Binder substitutions against a VOC family protein

Target, a VOC family protein: MRARHIDHVNLRIPEDGADDAREFYGERLGFGIEDALYAADEKPFFDVRLSATAVIHLWPTDEFEAPTKTNYDHVAVVVEESVEEMEAELAEAGVEVEKTLDSPLGATGEAGAVYVRDPFGYRVELKARV

Starting minibinder: GPFKFPLSPKEYRRIYFETSRQLRQIAAESPDPQLAREADDAVQYLARNNGDVAALEAVYELNEVLRARFLQ

Computed backbone of the complex, before any changes:
Amino acid sequence: MRARHIDHVNLRIPEDGADDAREFYGERLGFGIEDALYAADEKPFFDVRLSATAVIHLWPTDEFEAPTKTNYDHVAVVVEESVEEMEAELAEAGVEVEKTLDSPLGATGEAGAVYVRDPFGYRVELKARV
Amino acid sequence: GPFKFPLSPKEYRRIYFETSRQLRQIAAESPDPQLAREADDAVQYLARNNGDVAALEAVYELNEVLRARFLQ
Repeated sequence: MRARHIDHVNLRIPEDGADDAREFYGERLGFGIEDALYAADEKPFFDVRLSATAVIHLWPTDEFEAPTKTNYDHVAVVVEESVEEMEAELAEAGVEVEKTLDSPLGATGEAGAVYVRDPFGYRVELKARV
Repeated sequence: GPFKFPLSPKEYRRIYFETSRQLRQIAAESPDPQLAREADDAVQYLARNNGDVAALEAVYELNEVLRARFLQ
């Protein structure tokens, strides 16, 4: 098999969590939200658009449990902003930065990153371009 | 603009989905890295401005230009 890229990550959220997700990922982080089919009851999940080739699926469910002491630690997203720009924008948006690292290694190489927590307890790494 | 206003929610979804799908195809398949990047930027802009008919209108027109370059 020949892999190309991660197509999506699927995250369960609280059954009533859709508005909190739109606020965090859409308004505060500035990512695109694609929820028209979910709002029309045509699919059970909606998407945070990361790029033409990648999304996060968010699945509202009554089976949600906050991630504590799990083997799955975080998702990393490469963004266009520098770490300095990220920290300024997150402060303006009221998003707490949990950790900043100068040179974490990722798929594209070493670059600075900041770590935030979504309203459901999922950790997101925002990584600068190399 | 190319749209009559107001769009129904169904018309908005149909145009959004097709515009996004075509741009995602260009971003994934273009041998020209600049064209692929322009299409990817357009997909993200469209998604960030989801629900804004004027933004959909602008990206719809941009898609016509990018598709013409893609099909050359």

All structures and effects on binding below were computed, and none was measured in an experiment.

Trial 1. With R48E applied, binding was predicted to weaken sharply relative to the starting design, which served as the baseline. R48, in the binder's second helix, had rested against the target loop residues G30, F31 and G32, whereas the glutamate variant could not be placed reliably on the target. Glutamate is shorter and opposite in charge, so the loop may have favored arginine's reach, its charge or both.

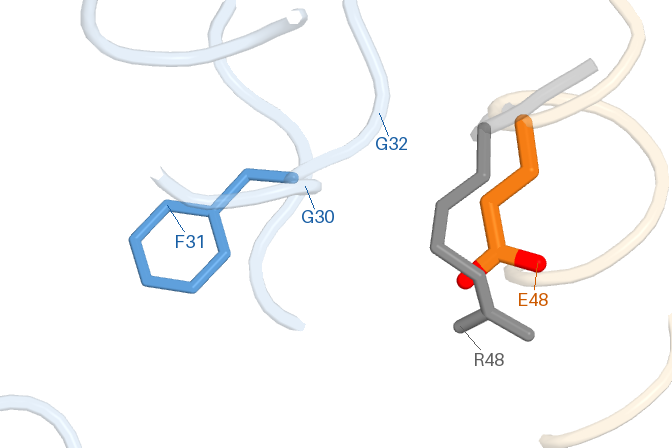
R48E beside target G30, F31 and G32, with the old side chain in gray, the new one in orange and target residues in blue. Each close-up shows one of several predicted models, with close polar atoms joined by dashes; only those that persist from model to model count as bonds in the text.

Trial 2. After D40Y, modeled binding deteriorated severely. D40, also in the second helix, had touched target A52 and hydrogen-bonded to its backbone. With tyrosine there, no dependable binding arrangement emerged. The large ring probably could not fit where a short carboxylate had approached the target's main chain.

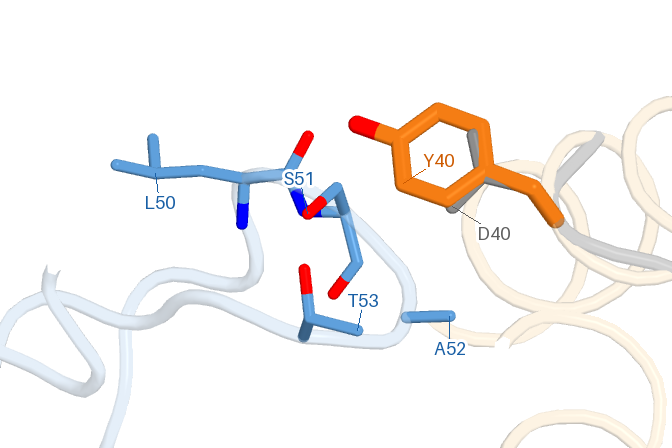
D40Y, overlaid on the baseline pose, with target L50, S51, A52 and T53.

Trial 3. V43I was likely neutral for binding relative to the baseline. Isoleucine lay against target R49 and A52 from the second helix, just as valine had, although binder R48 lost its contact with target G32. The site seemed to have room for an extra carbon without rewarding it, and V43 was kept.

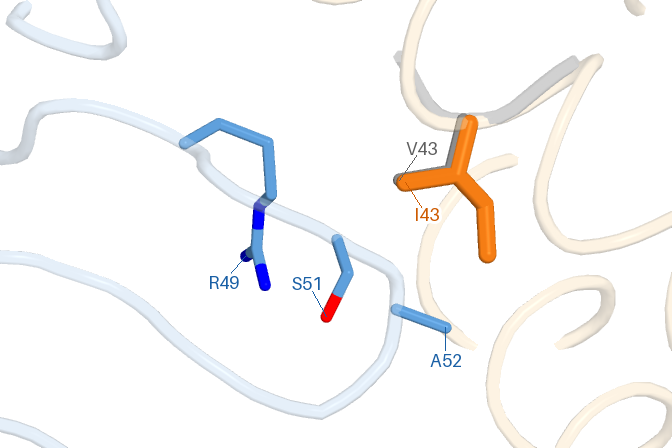
V43I with target R49, S51 and A52.

Trial 4. According to the structural model, R24P greatly decreased binding. R24, in the binder's first helix, had leaned on target A52 while sitting near the like charge of target R49. The proline variant had no well-defined position on the target. Proline lacks both arginine's reach and the backbone NH that supports a helix, and either could have mattered.

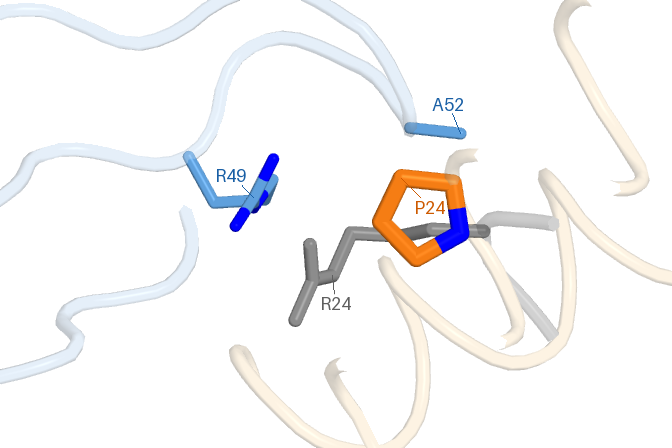
R24P with target R49 and A52.

Trial 5. As for R24E, predicted binding got much worse. On charge alone, glutamate might have turned repulsion from target R49 into attraction, yet the variant gave no convincing complex. Arginine's long side chain, lying against target A52, was perhaps worth more than the nearby like charge cost.

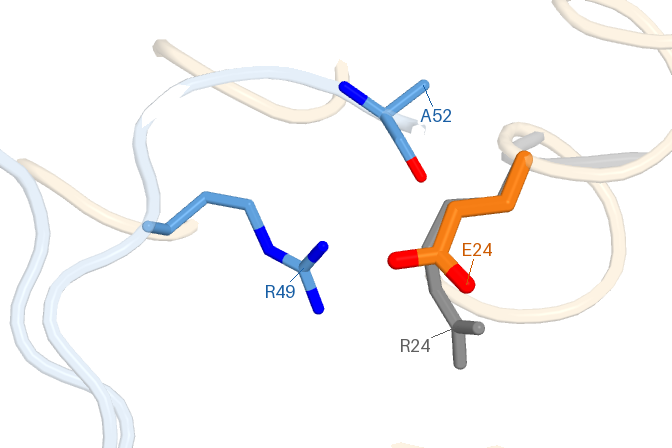
R24E, overlaid on the baseline pose, with target R49 and A52.

Trial 6. When N50H was applied, the hold on the target was expected to weaken. N50, in the binder loop after the second helix, had hydrogen-bonded to the backbone of target I33. Histidine instead rested against target I33 and E34, and binder Q44 lost contact with target L50. The ring's packing apparently did not make up for the hydrogen bond, so N50 stayed.

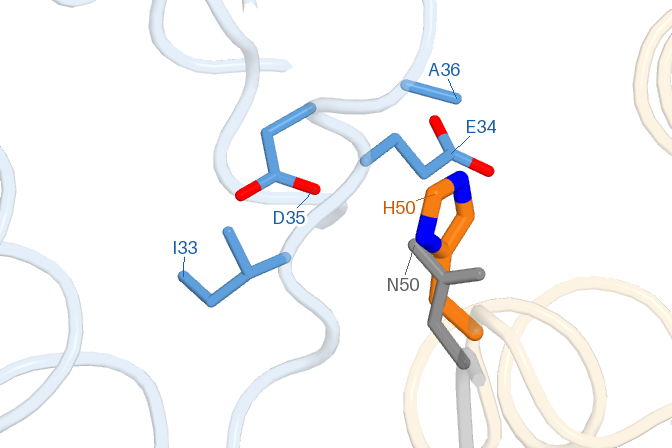
N50H with target I33, E34, D35 and A36.

Trial 7. After A27V, computed binding improved. A27, in the binder's first helix, had only grazed target A52, while valine reached far enough to sit against it. The added nonpolar contact plausibly explained the gain, which came even though binder R48 no longer touched target G32. The A27V variant became the baseline.

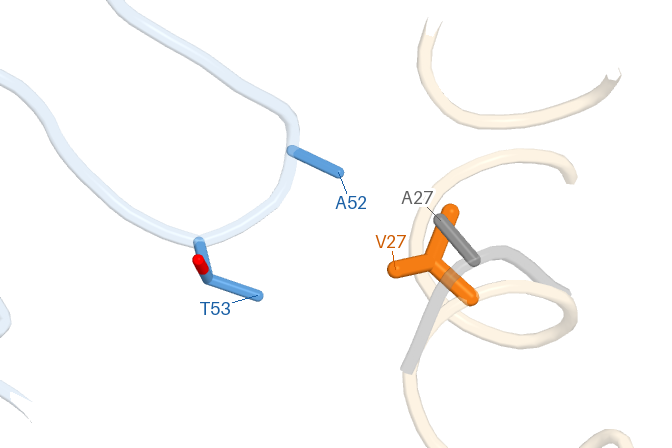
A27V with target A52 and T53.

Trial 8. V27S was likely very detrimental to binding relative to the new baseline. Serine scarcely reached target A52, and binder Q44 lost its contact with target L50. Binder R13 gained a contact with target A40, and binder N50 a hydrogen bond to target D35, but these did not compensate. Alanine and serine both fell short of valine, suggesting that position 27 benefited from nonpolar bulk. V27 was retained.

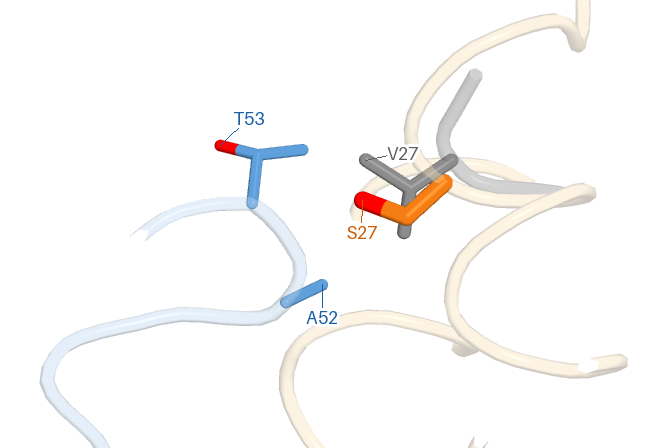
V27S with target A52 and T53.

Trial 9. In the structural model, Q44S left binding essentially unaffected. Q44, in the binder's second helix, had lain along the target strand at L50 and S51, which serine only brushed. That packing therefore seemed to contribute little. With no clear gain, the baseline kept Q44.

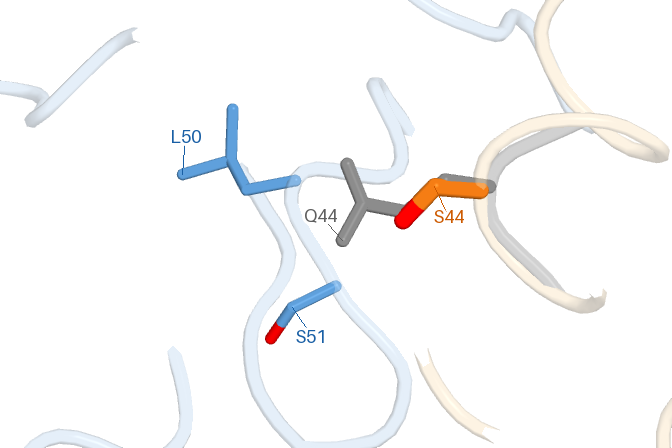
Q44S with target L50 and S51.

Trial 10. When it came to A47L, predicted binding got far worse. A47, in the second helix, had nestled among target G32, E34 and R49, close enough for its backbone to hydrogen-bond with that of target I33. The leucine variant found no reliable fit, probably because a space suited to a methyl group could not take a larger side chain.

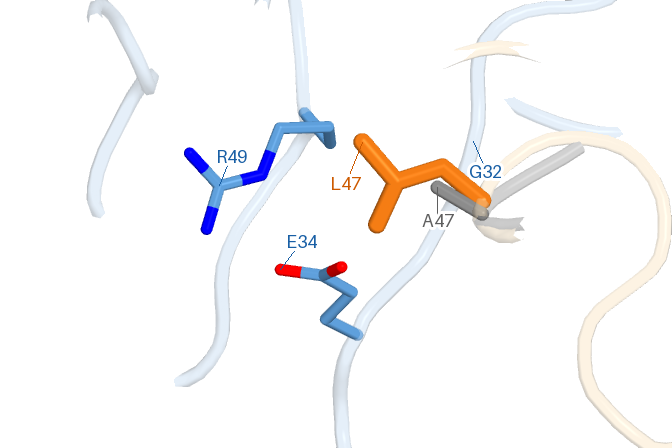
A47L, overlaid on the baseline pose, with target G32, E34 and R49.

Trial 11. With A28V applied, binding was predicted to strengthen. A28, in the binder's first helix, had made no consistent contact with the target, and valine only just reached target T53. So faint a contact did not by itself explain the gain. The substitution was carried forward, giving a baseline of A27V+A28V.

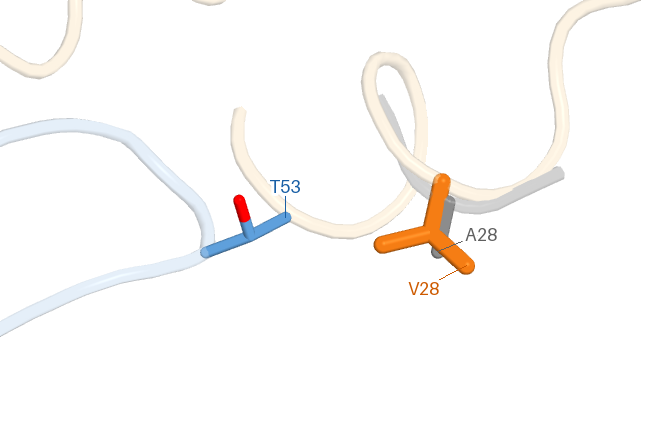
A28V with target T53.

Trial 12. Modeled binding after V43W deteriorated sharply. Valine had fitted against target R49 and A52, but with tryptophan the binder's placement became uncertain. Since isoleucine had been tolerated here, the likeliest problem was the size of the indole ring, which may have held the helix away from the target.

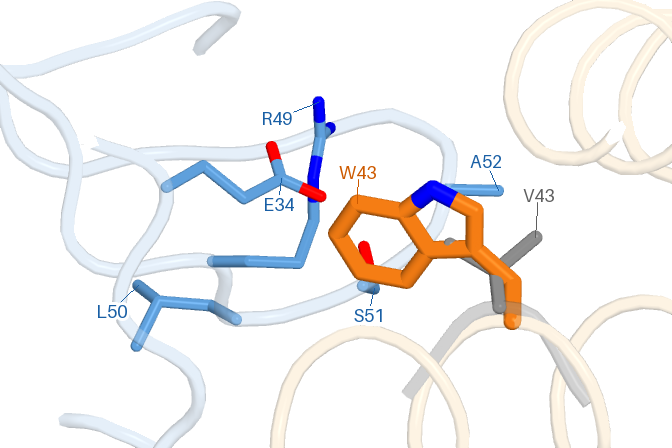
V43W, overlaid on the baseline pose, with target E34, R49, L50, S51 and A52.

Trial 13. A47V was likely highly detrimental to binding compared with the baseline. Alanine's close fit against target G32, E34 and R49 gave way to a poorly defined complex. Valine is smaller than leucine, but it branches right next to the backbone, and even this modest enlargement appeared to be too much.

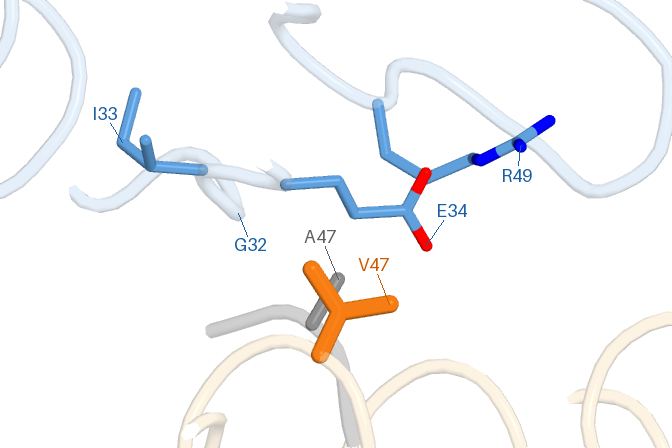
A47V with target G32, I33, E34 and R49.

Trial 14. According to the model, G1N left binding about the same. Neither glycine nor asparagine at the binder's N-terminus made lasting contact with the target, consistent with a position outside the interface. The substitution was not carried forward.

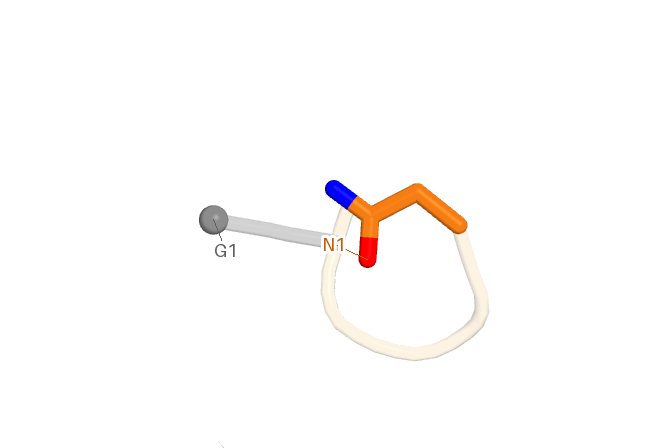
G1N, with the old binder overlaid on the new pose and no target residue near enough to draw.

Trial 15. In the case of R24D, computed binding got much worse. Where arginine had reached target A52, aspartate left the binder without a trustworthy placement. Both acidic replacements had now fared badly despite the neighboring target R49, as had proline. This pointed to the loss of arginine itself as the shared cause.

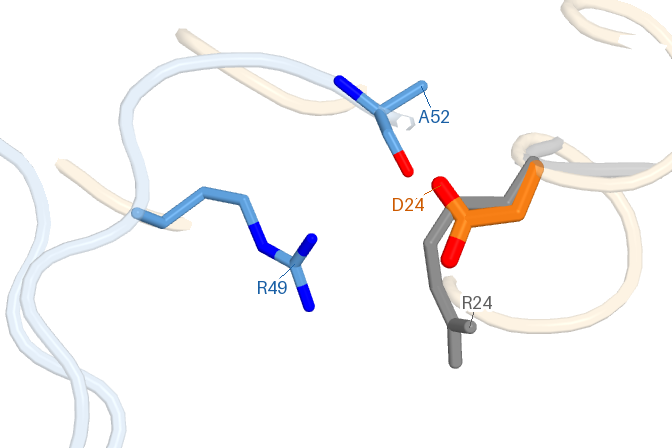
R24D, overlaid on the baseline pose, with target R49 and A52.

Trial 16. Once A47E was applied, binding was expected to weaken greatly. Alanine had been tucked against target G32, E34 and R49, and the glutamate variant could not be seated with any certainty. A carboxylate might in principle have paired with target R49, but it would also have approached target E34. Because uncharged leucine and valine also did poorly, crowding was the simplest explanation.

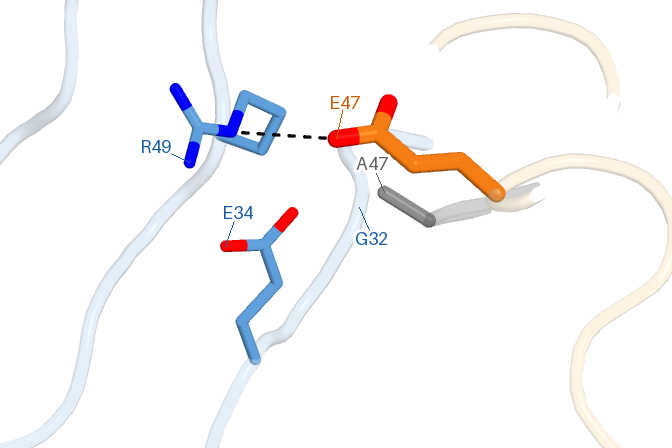
A47E with target G32, E34 and R49.

Trial 17. After N50Y, predicted binding deteriorated severely. Tyrosine gave up the hydrogen bond to the backbone of target I33 and lay against target A36 instead. As with histidine, a ring had replaced a small amide, and the new packing seemed a poor exchange for a well-placed polar contact.

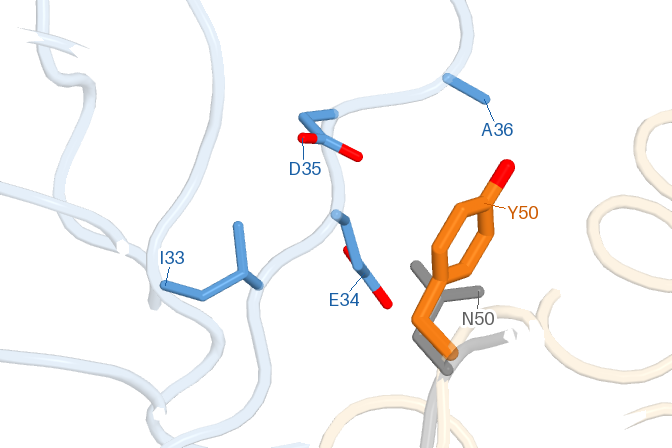
N50Y with target I33, E34, D35 and A36.

Trial 18. Relative to the baseline, V43Q was likely very harmful to binding. Valine had offered a compact nonpolar surface to target R49 and A52, whereas the longer, polar glutamine yielded no credible bound arrangement. Taken with isoleucine and tryptophan, this suggested that the site needed both hydrophobic character and modest size.

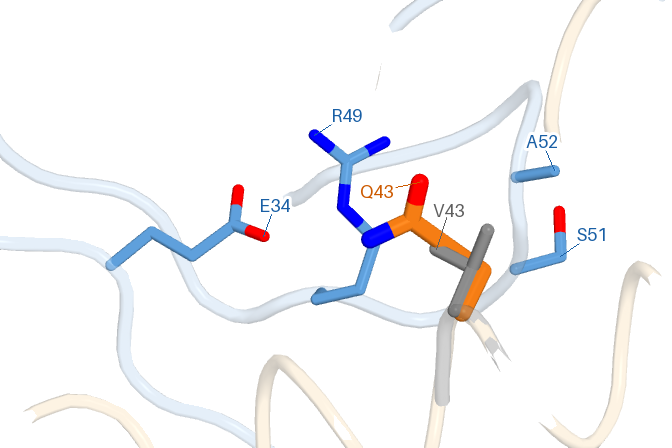
V43Q with target E34, R49, S51 and A52.

Trial 19. The structural model indicated that D40L greatly decreased binding. Aspartate had hydrogen-bonded to the backbone of target A52, which a leucine side chain cannot do, and the variant's position on the target was unresolved. Leucine and tyrosine both removed the short carboxylate, so losing that bond was a plausible common cause. D40 was kept.

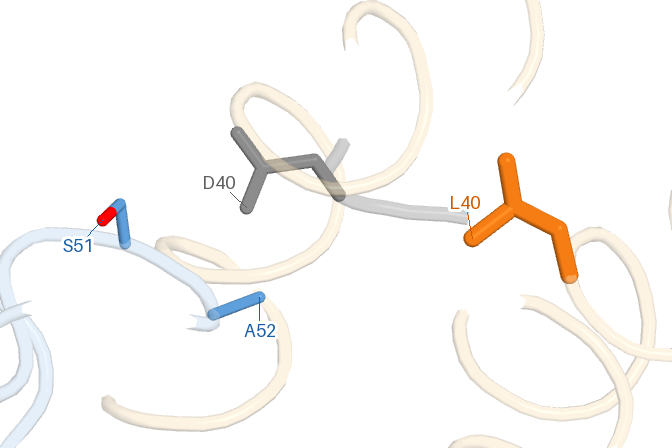
D40L, overlaid on the baseline pose, with target S51 and A52.

The best design of the series was A27V+A28V, which was predicted to bind better than the start and had a confidently modeled interface.

Final sequence: GPFKFPLSPKEYRRIYFETSRQLRQIVVESPDPQLAREADDAVQYLARNNGDVAALEAVYELNEVLRARFLQ

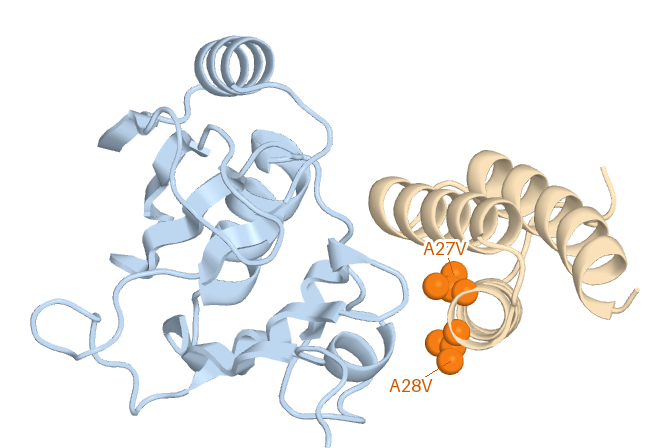
The whole final complex, with the target in pale blue, the binder in pale orange and the side chains changed by A27V+A28V as orange spheres.

The predictions favored a binder that fitted closely against two stretches of the target, G30 to A36 and R49 to T53. Around target A52, they preferred compact nonpolar side chains: valine at binder position 27, and valine or isoleucine at 43. Valine also outranked alanine at 28, for reasons the contacts left unclear. Position 47 did best as alanine, apparently because little room was available among target G32, E34 and R49.

The favored polar residues on the binder were the short D40 and N50, which hydrogen-bonded to the target backbone at A52 and I33 respectively, and the long R24 and R48, which reached target A52 and the target loop at G30 and F31. Binder Q44 could be shortened to serine with little predicted effect. Binder R13 touched target A36 and binder Y16 hydrogen-bonded to target E34, but neither was varied, so their importance remained unknown.

On the binder, the predictions argued against enlarging A47, putting a very bulky or polar side chain at 43, using serine at 27, and trading the hydrogen-bonding side chains at 40 and 50 for rings or hydrophobic bulk. They also disfavored glutamate at 48 and proline or an acid at 24, even though the nearby target R49 made a charge reversal at 24 look attractive.